# Fitting a minibinder to an XRE family regulator

How can a small helical protein grip a surface where arginines mingle with acidic, polar and oily side chains? Charged and polar groups need partners to replace the water they lose, while nonpolar groups need a close fit. This is the problem posed by a largely helical site on the target, a DNA-binding XRE family transcriptional regulator from Actinomycetes.

Target sequence: MSADSGTDNVVPMRPHARAPEPPLRTAIGQALREVRTAQRRTLSDVAEDAGVSMQYLSEIERGRKEASSEILQAVCGSLRIRLSDLLAQTHRVLTVGSRPMSARPPRGPVLMAA

Starting binder, 67 residues: SNKAKEILYYLAKKYGQKKALEIIDFVVNTLKEPTEEAYDDVAYVLEDYFGEEQVEEIIQALREALN

Predicted starting complex, target first:
């Protein structure tokens, strides 16, 4: 049997070849941040209520880690929303984009204004 | 530095000594290895407490202190 060598990056006849949407974990994380900050809650307070570290919640919100459904439910509990409310917000992130909460440009060496 | 003391006092006054120490402990532990990612992690947390320009000033002061 011959292997199909050299076929890396074969483009199937029909993929949706448009630019991909952001990863779901990123959209969920962004939705969590938007809900949390709309409630004026800090990462520290929400993470404590949900039983996770502040760093772990930060990584979830930034899309660097994927939360299990159990963790998402705990975070939603701290935020006093239903999982379905989070999913609705996630849908808005995927379809409309999120508002910038603050401008977080890439942080390079930045000469301080002050 | 004087900026670091100012930040600690602000956090303690507005959010209480326990919260202030928690945030400072996070900053110190995160910057044990002061990579660009570590500075981004610190900035992300500080955005809950400070305005964007203040966070940029704080991050720059931390960079200067750590050389």
């Amino acid at each position: 049997m011959s292997a199909d060598s050299g076929t890396d990056n074969v483009v199937p006849m029909r993929p949706h070849a448009r630019a991909p949407e952001p990863p779901l974990r990123t959209a969920i994380g962004q939705a969590l941040r938007e809900v949390r900050t709309a409630q004026r809650r800090t990462l520290s307070d929400v993470a404590e209520d949900a039983g996770v570290s502040m760093q772990y919640l930060s990584e979830i919100e930034r899309g660097r880690k994927e939360a299990s459904s159990e963790i998402l439910q705990a975070v939603c509990g701290s935020l006093r929303i239903r999982l379905s409310d989070l999913l609705a917000q996630t849908h808005r992130v995927l379809t409309v984009g999120s508002r910038p909460m603050s401008a977080r440009p890439p942080r390079g060496p930045v000469l301080m204004a002050a | 530095s004087n900026k670091a003391k100012e930040i600690l006092y602000y956090l303690a006054k507005k959010y209480g000594q326990k919260k202030a120490l928690e945030i400072i402990d996070f900053v110190v532990n995160t910057l044990k290895e002061p990579t660009e990612e570590a500075y981004d992690d610190v900035a992300y947390v500080l955005e809950d407490y400070f305005g964007e320009e203040q966070v940029e000033e704080i991050i720059q002061a931390l960079r200067e202190a750590l050389n």

All structures and binding outcomes here are computed, not measured. Each step mutates the running best, initially the starting binder, and only improvements carry forward. Target residues are always labelled as such; all others belong to the binder.

## Step 1: Q17K/I23V/F26Y

Q: In helix 2, I23 rests against target M54, and F26 against target M54 and Q55. Loop residue Q17 has no steady contact. True or false: Q17K/I23V/F26Y is predicted to outperform the starting binder.

A: True, and all three mutations carry forward. Y26 still meets target M54 and adds a hydrogen bond to target Q55, while K17 and V23 make no steady contact. The binder shifts, and E47 loses its salt bridge to target R107. Tyrosine plausibly helps by adding a hydroxyl while keeping the ring, but its contribution is not isolated.

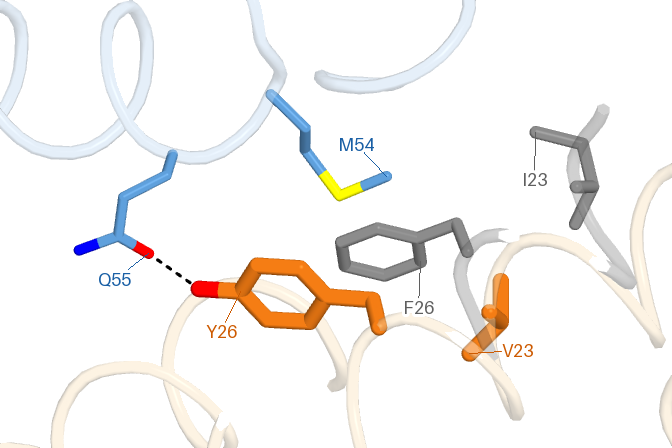
F26Y and I23V, with old side chains in gray, new ones in orange, and target M54 and Q55 in blue. In every panel, a dashed line is a polar contact in that particular model; the description keeps to bonds found in a majority of the models.

## Step 2: A4L/A38P

Q: Neither A4 in helix 1 nor A38 in helix 3 steadily touches the target. Suppose A4L/A38P is present. Is predicted binding poorer?

A: No, it is better, and both mutations stay. The binder repositions, though neither new residue engages the target. Leucine might improve internal packing and proline might stiffen the start of helix 3, but the contacts offer no explanation.

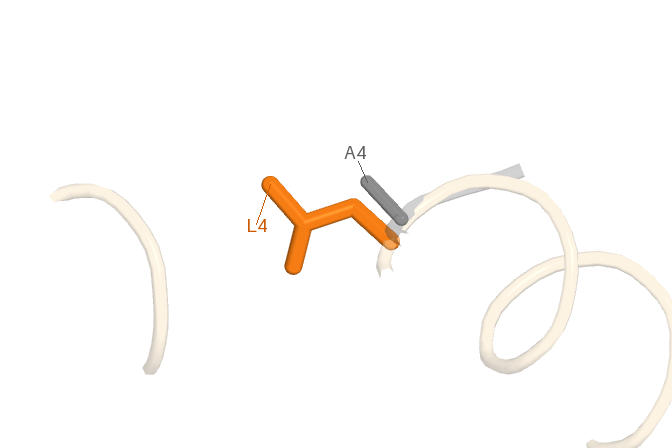
A4L, with no target residue close enough to draw.

## Step 3: K18E/I59M

Q: K18 in helix 2 grazes target E48, and I59 in helix 4 has no lasting target contact. Is K18E/I59M bad news for binding?

A: No, the prediction is neutral, and the running best stands. Neither replacement holds on to the target, so there may be little at stake, or the two effects may cancel.

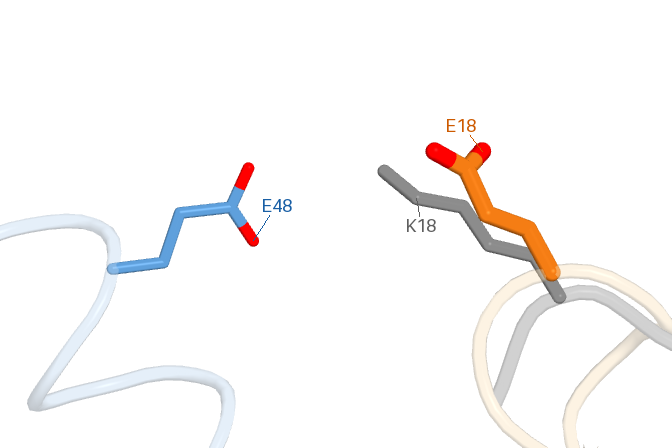
K18E, shown with target E48.

## Step 4: L8I/K18M/I59M

Q: L8 in helix 1 and I59 lack steady target contacts, while K18 brushes target E48. Compare L8I/K18M/I59M with the running best: which is expected to bind more tightly?

A: The running best. None of the new side chains engages the target. Reshaping the hydrophobic residues at 8 and 59 might disturb the fold, but the contacts leave the cause open.

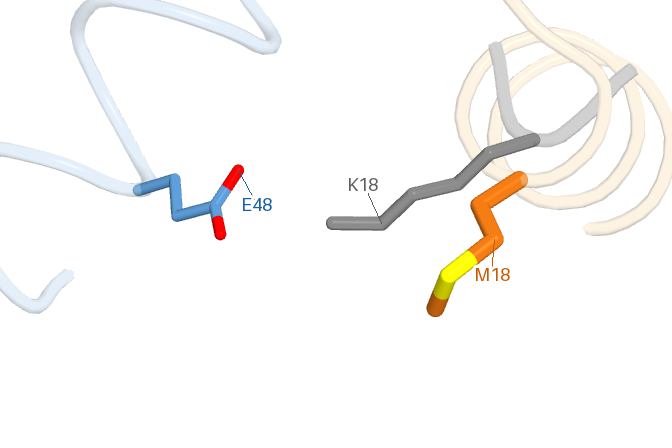
K18M, shown with target E48.

## Step 5: K18N/D41Q/D48N

Q: In helix 3, D41 forms salt bridges with target R62 and R64. D48 pairs with target R36, rests on target T42 and hydrogen-bonds to the backbone of target L43. K18 skims target E48. True or false: K18N/D41Q/D48N is predicted to beat the running best.

A: False, it does far worse, and no reliable bound arrangement emerges. Amides can hydrogen-bond but cannot balance arginine's charge, so losing the two acids is the likely cause, though neither is tested alone here.

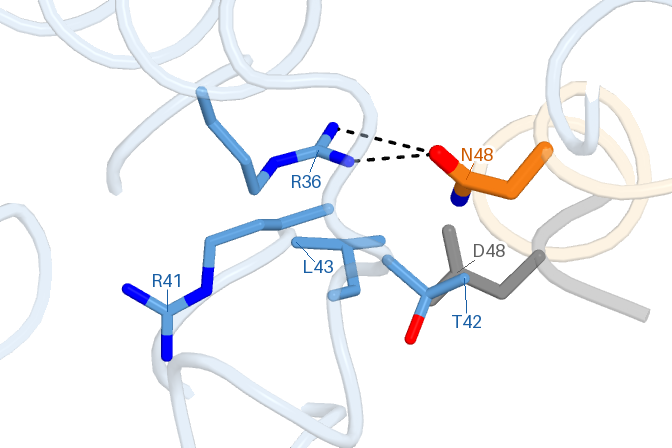
D48N, shown with target R36, R41, T42 and L43.

## Step 6: Y44D/V45W

Q: In helix 3, Y44 nestles among target R33, L43, S58, E61 and R62, hydrogen-bonding to target R33 and E61. V45 touches target M54. Suppose Y44D/V45W is present. Is predicted binding poorer?

A: Yes, far poorer, and the binder cannot be placed with confidence. Aspartate probably leaves the ring's space unfilled, and tryptophan may be too bulky next door.

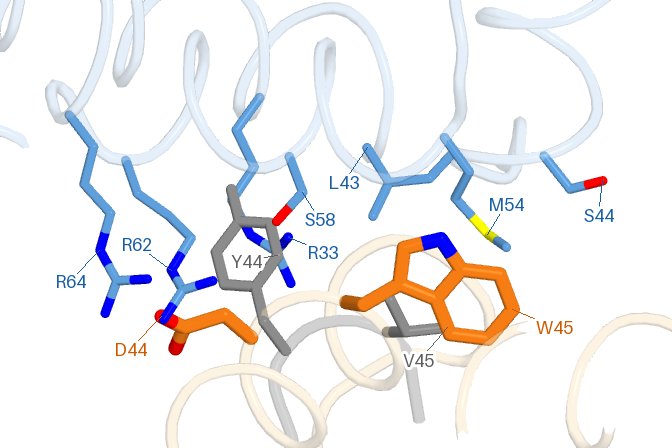
Y44D/V45W laid onto the earlier design's pose, with target R33, L43, S44, M54, S58, R62 and R64.

## Step 7: G51N/E64K

Q: G51 lies in a loop and E64 in helix 4, both without steady target contact. Is G51N/E64K bad news for binding?

A: No, predicted binding rises, and both mutations carry forward. Neither new residue engages the target, but the binder shifts. V23 now meets target M54, while E22 loses its hydrogen bond to target S44 and approaches the like-charged target D45. These mixed changes do not clearly explain the gain.

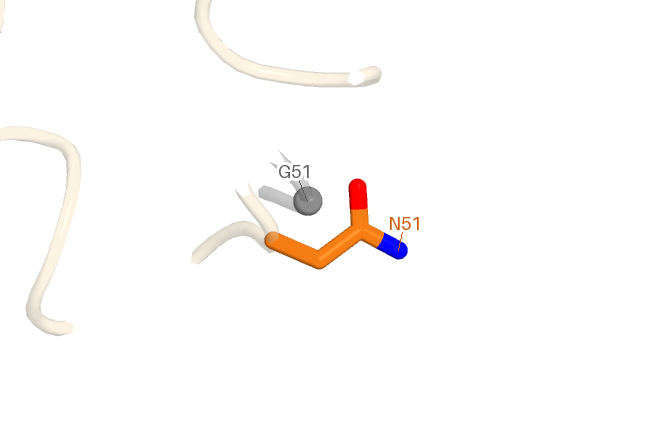
G51N, with the old binder laid onto the new pose and no target residue near enough to draw.

## Step 8: R63L

Q: R63 in helix 4 has no steady partner on the target. Between R63L and the running best, which is expected to bind more tightly?

A: The running best. L63 also lacks a partner, yet the binder moves. E22 leaves target D45 and regains its hydrogen bond to target S44, while V23 loses target M54. That nonpolar contact may matter more than the hydrogen bond, though the effect is indirect.

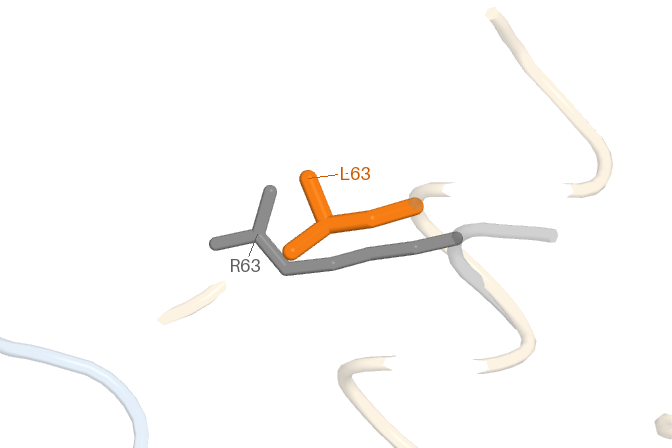
R63L, with the old binder laid onto the new pose and no target residue within drawing range.

## Step 9: E56Y/I59M

Q: E56 and I59, both in helix 4, make no lasting target contact. True or false: E56Y/I59M is predicted to outperform the running best.

A: False, it falls far short. The replacements stay off the target, but the binder shifts, separating E22 from target D45 and undoing the packing of V23 against target M54 and Y26 against target Q55. Changes in helix 4 may alter how helix 2 is presented.

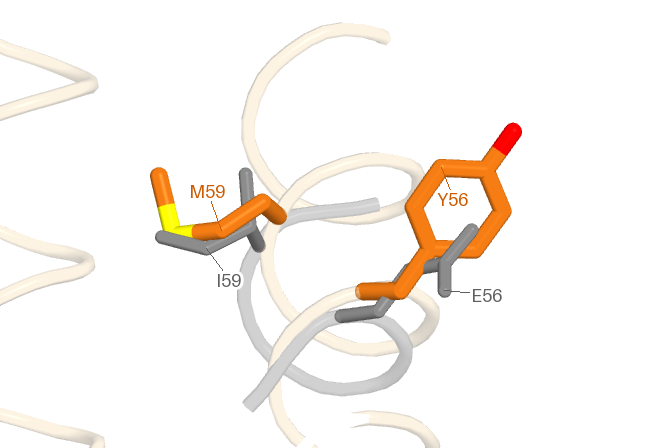
E56Y/I59M, with the old binder laid onto the new pose and no target residue close enough to show.

## Step 10: Y44E

Q: Y44 lies against target R33, L43, S58, E61 and R62, with a hydrogen bond to target E61. Suppose Y44E is present. Is predicted binding poorer?

A: Yes, far poorer, with no dependable placement on the target. Nearby arginines are apparently not enough to make an acid fit. Glutamate lacks the ring's broad surface and may repel target E61.

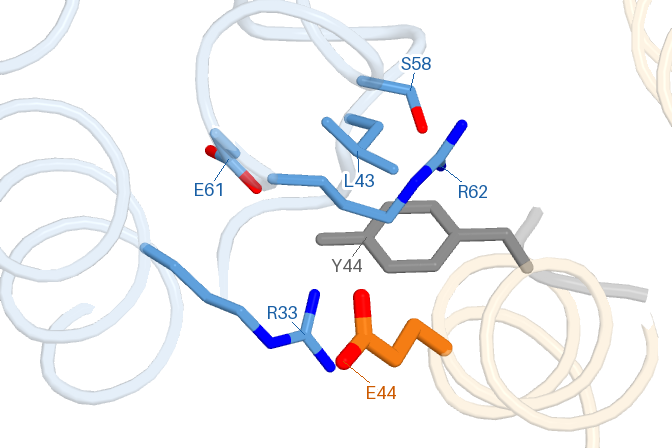
Y44E, shown with target R33, L43, S58, E61 and R62.

## Step 11: E22Y/Y44L

Q: E22 in helix 2 touches target S44 near target D45, and Y44 occupies its niche, bonded to target E61. Is E22Y/Y44L bad news for binding?

A: Yes, predicted binding suffers greatly, and no convincing complex forms. Leucine is oily but has neither a flat ring nor a hydroxyl, suggesting that hydrophobicity alone is insufficient at 44. E22Y may share the blame.

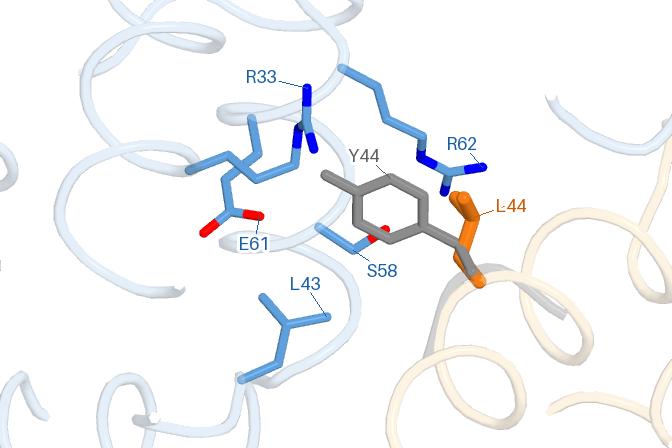
Y44L laid onto the earlier design's pose, with target R33, L43, S58, E61 and R62.

## Step 12: V45M

Q: V45 now only brushes target L43 and M54. Compare V45M with the running best: which is expected to bind more tightly?

A: The running best. M45 settles against target L43, but the binder shifts, drawing V23 off target M54 and E22 away from target D45. The longer side chain seems to gain its contact at the expense of the surrounding fit.

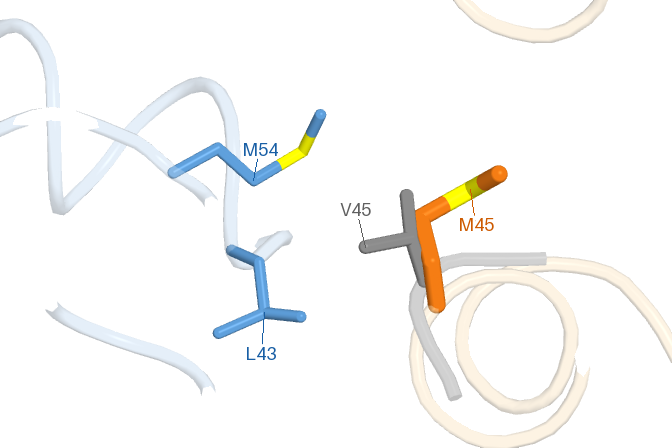
V45M, shown with target L43 and M54.

## Step 13: K19R/E22H/Y26I

Q: Along helix 2, K19 forms a salt bridge with target D45, and E22 touches target S44. Y26 lies against target M54 and Q55, hydrogen-bonding to the latter. True or false: K19R/E22H/Y26I is predicted to beat the running best.

A: False, it is far worse. In the shifted complex, none of the replacements holds a contact, and V23 loses target M54. Helix 2 appears to lose its grip, though no single mutation can be blamed.

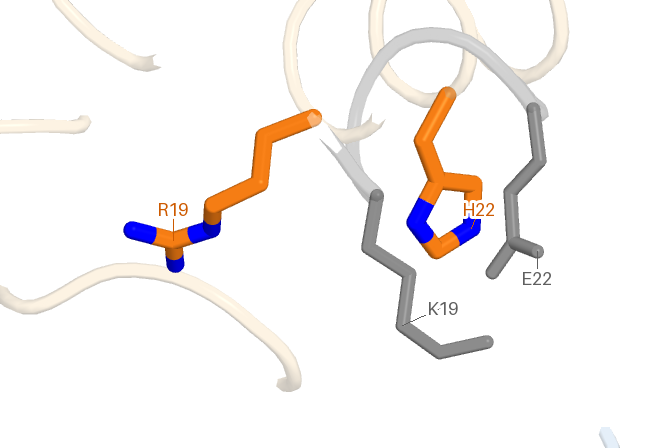
K19R and E22H, with the old binder laid onto the new pose and no target residue near enough to draw.

## Step 14: V23Y/Y44E/D48L

Q: V23 meets target M54, Y44 fills its niche beside target E61, and D48 holds target R36, T42 and the L43 backbone. Suppose V23Y/Y44E/D48L is present. Is predicted binding poorer?

A: Yes, far poorer, with no trustworthy bound position. Y44E does this alone in step 10, so little can be inferred about the other mutations, although leucine cannot reproduce the polar bonds of D48.

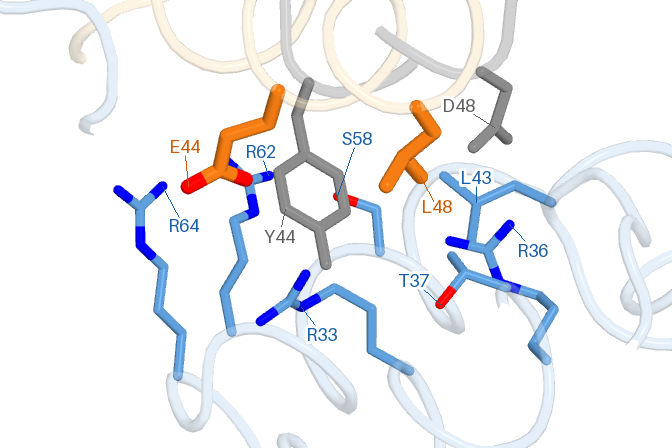
Y44E and D48L laid onto the earlier design's pose, with target R33, R36, T37, L43, S58, R62 and R64.

## Step 15: Y26R/D41L/E56Q

Q: Y26 covers target M54 and Q55, D41 pairs with target R62 and R64, and both hydrogen-bond to target Q55. E56 has no steady contact. Is Y26R/D41L/E56Q bad news for binding?

A: Yes, predicted binding drops. The binder resettles with R26 on target T42, L41 on target M54 and Q55, and Q56 still unengaged. T30 and E33 reach target M54, with E33 bonding to its backbone, while V23 loses it and K19 loses target D45. The new packing probably fails to repay the lost salt bridges.

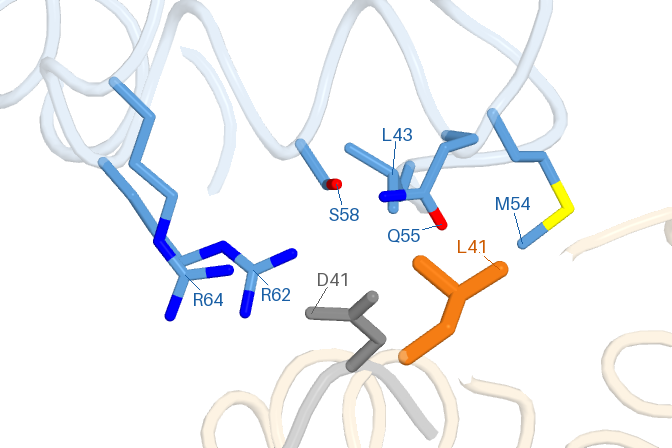
D41L, shown with target L43, M54, Q55, S58, R62 and R64.

## Step 16: D41V

Q: D41 links target Q55, R62 and R64 through its carboxylate. Between D41V and the running best, which is expected to bind more tightly?

A: The running best. V41 merely leans on target R62. As the binder shifts, Y26 moves its hydrogen bond from target Q55 to target S58, and target S44 gains packing from K19 and a hydrogen bond from E22. This lone mutation suggests that the arginines favor a charged partner over a nonpolar one.

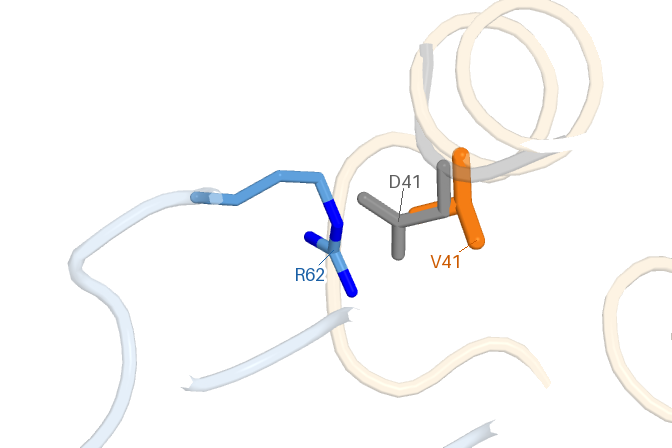
D41V and target R62, with the old binder laid onto the new pose.

## Step 17: Y39E/V55A

Q: Y39 in helix 3 and V55 in helix 4 have no steady target contacts. True or false: Y39E/V55A is predicted to outperform the running best.

A: False, it does far worse. Neither replacement engages the target, but the binder moves: V45 meets target L43, E22 leaves target D45, and Y26 loses its hydrogen bond to target Q55. Removing hydrophobic bulk may weaken the fold behind the interface.

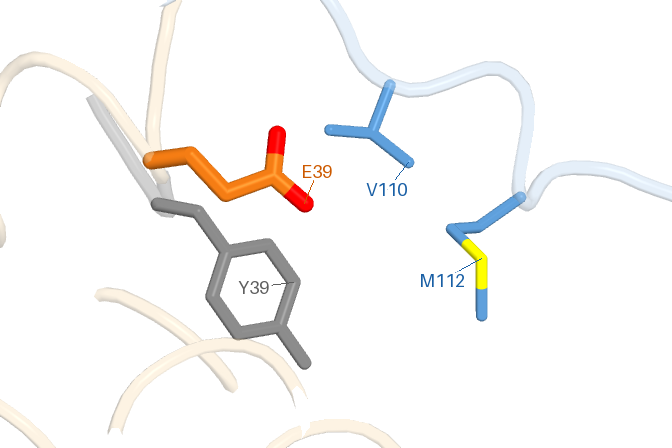
Y39E and target V110 and M112, with the old binder laid onto the new pose.

## Step 18: D41A/Y49F/E52A

Q: D41 bonds with target Q55, R62 and R64, Y49 in helix 3 rests on target T42, and E52 in helix 4 is unengaged. Suppose D41A/Y49F/E52A is present. Is predicted binding poorer?

A: Yes, far poorer. A41 only grazes target E59 and R62, F49 keeps target T42, and A52 has no steady contact. After a shift, E37 pairs with target R62 and E22 bonds to target S44, but Y26 loses its hydrogen bond to target Q55. Step 16 makes the missing acid at 41 a likely contributor.

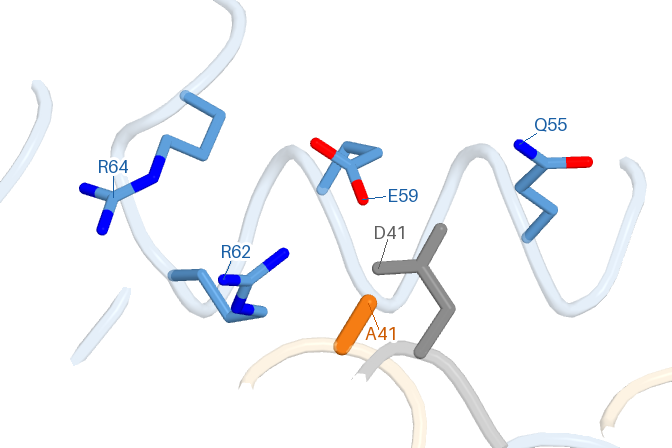
D41A, shown with target Q55, E59, R62 and R64.

## Step 19: K18E

Q: In the running best, K18 no longer has a steady target contact. Is K18E bad news for binding?

A: No, predicted binding improves, and the mutation is kept. E18 is also unengaged, so contacts do not explain the gain, though extra negative charge may suit an arginine-rich site. The tie in step 3 involves both I59M and an earlier running best, and either could account for the difference.

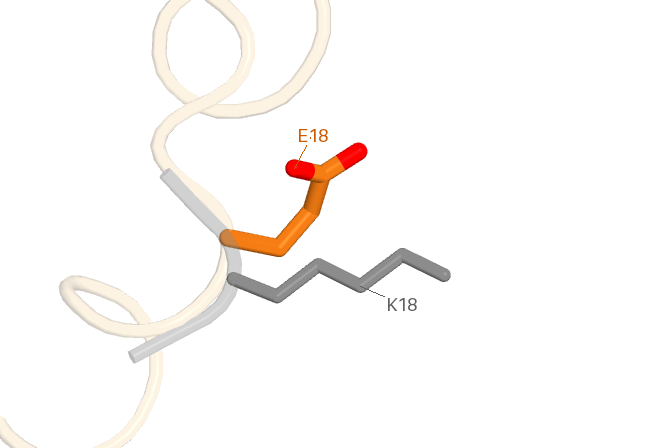
K18E, with no target residue close enough to draw.

## What this target wants

The overall best design carries A4L/Q17K/K18E/I23V/F26Y/A38P/G51N/E64K, from steps 1, 2, 7 and 19. It is predicted to bind far better than the start, with a confidently modelled interface.

Final sequence: SNKLKEILYYLAKKYGKEKALEVIDYVVNTLKEPTEEPYDDVAYVLEDYFNEEQVEEIIQALRKALN

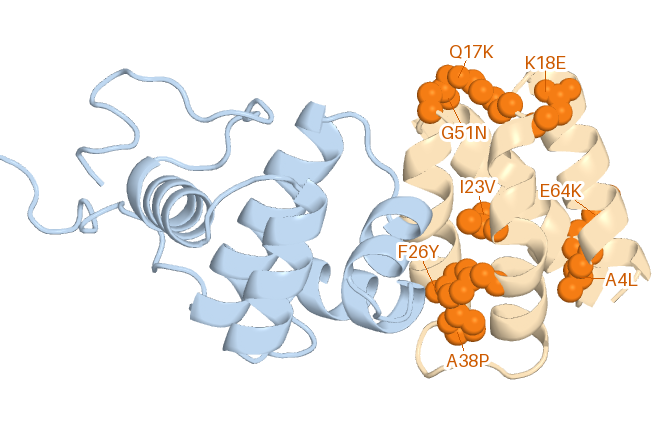
The whole final complex, with the target in pale blue, the binder in pale orange and side chains that differ from the start as orange spheres.

The predictions favor a tyrosine flanked by acids on helix 3. Y44 supplies broad packing and hydrogen bonds to target R33 and E61. D41 pairs with target R62 and R64, E47 with target R33, and D48 with target R36, while the ring of Y49 covers target T42. Single mutations support Y44 and D41; the case for the others rests on contacts or combined mutations.

On helix 2, the favored design places nonpolar surface from V23 and Y26 against target M54, with Y26 also hydrogen-bonding to target Q55. It tolerates E22 near the like-charged target D45.

The predictions argue against replacing the tyrosine at 44, neutralizing the interface aspartates, enlarging V45, or stripping hydrophobic bulk from 39 and 55 together. They also reward attention to positions outside the interface, where mutations can raise or lower computed binding without any steady contact of their own.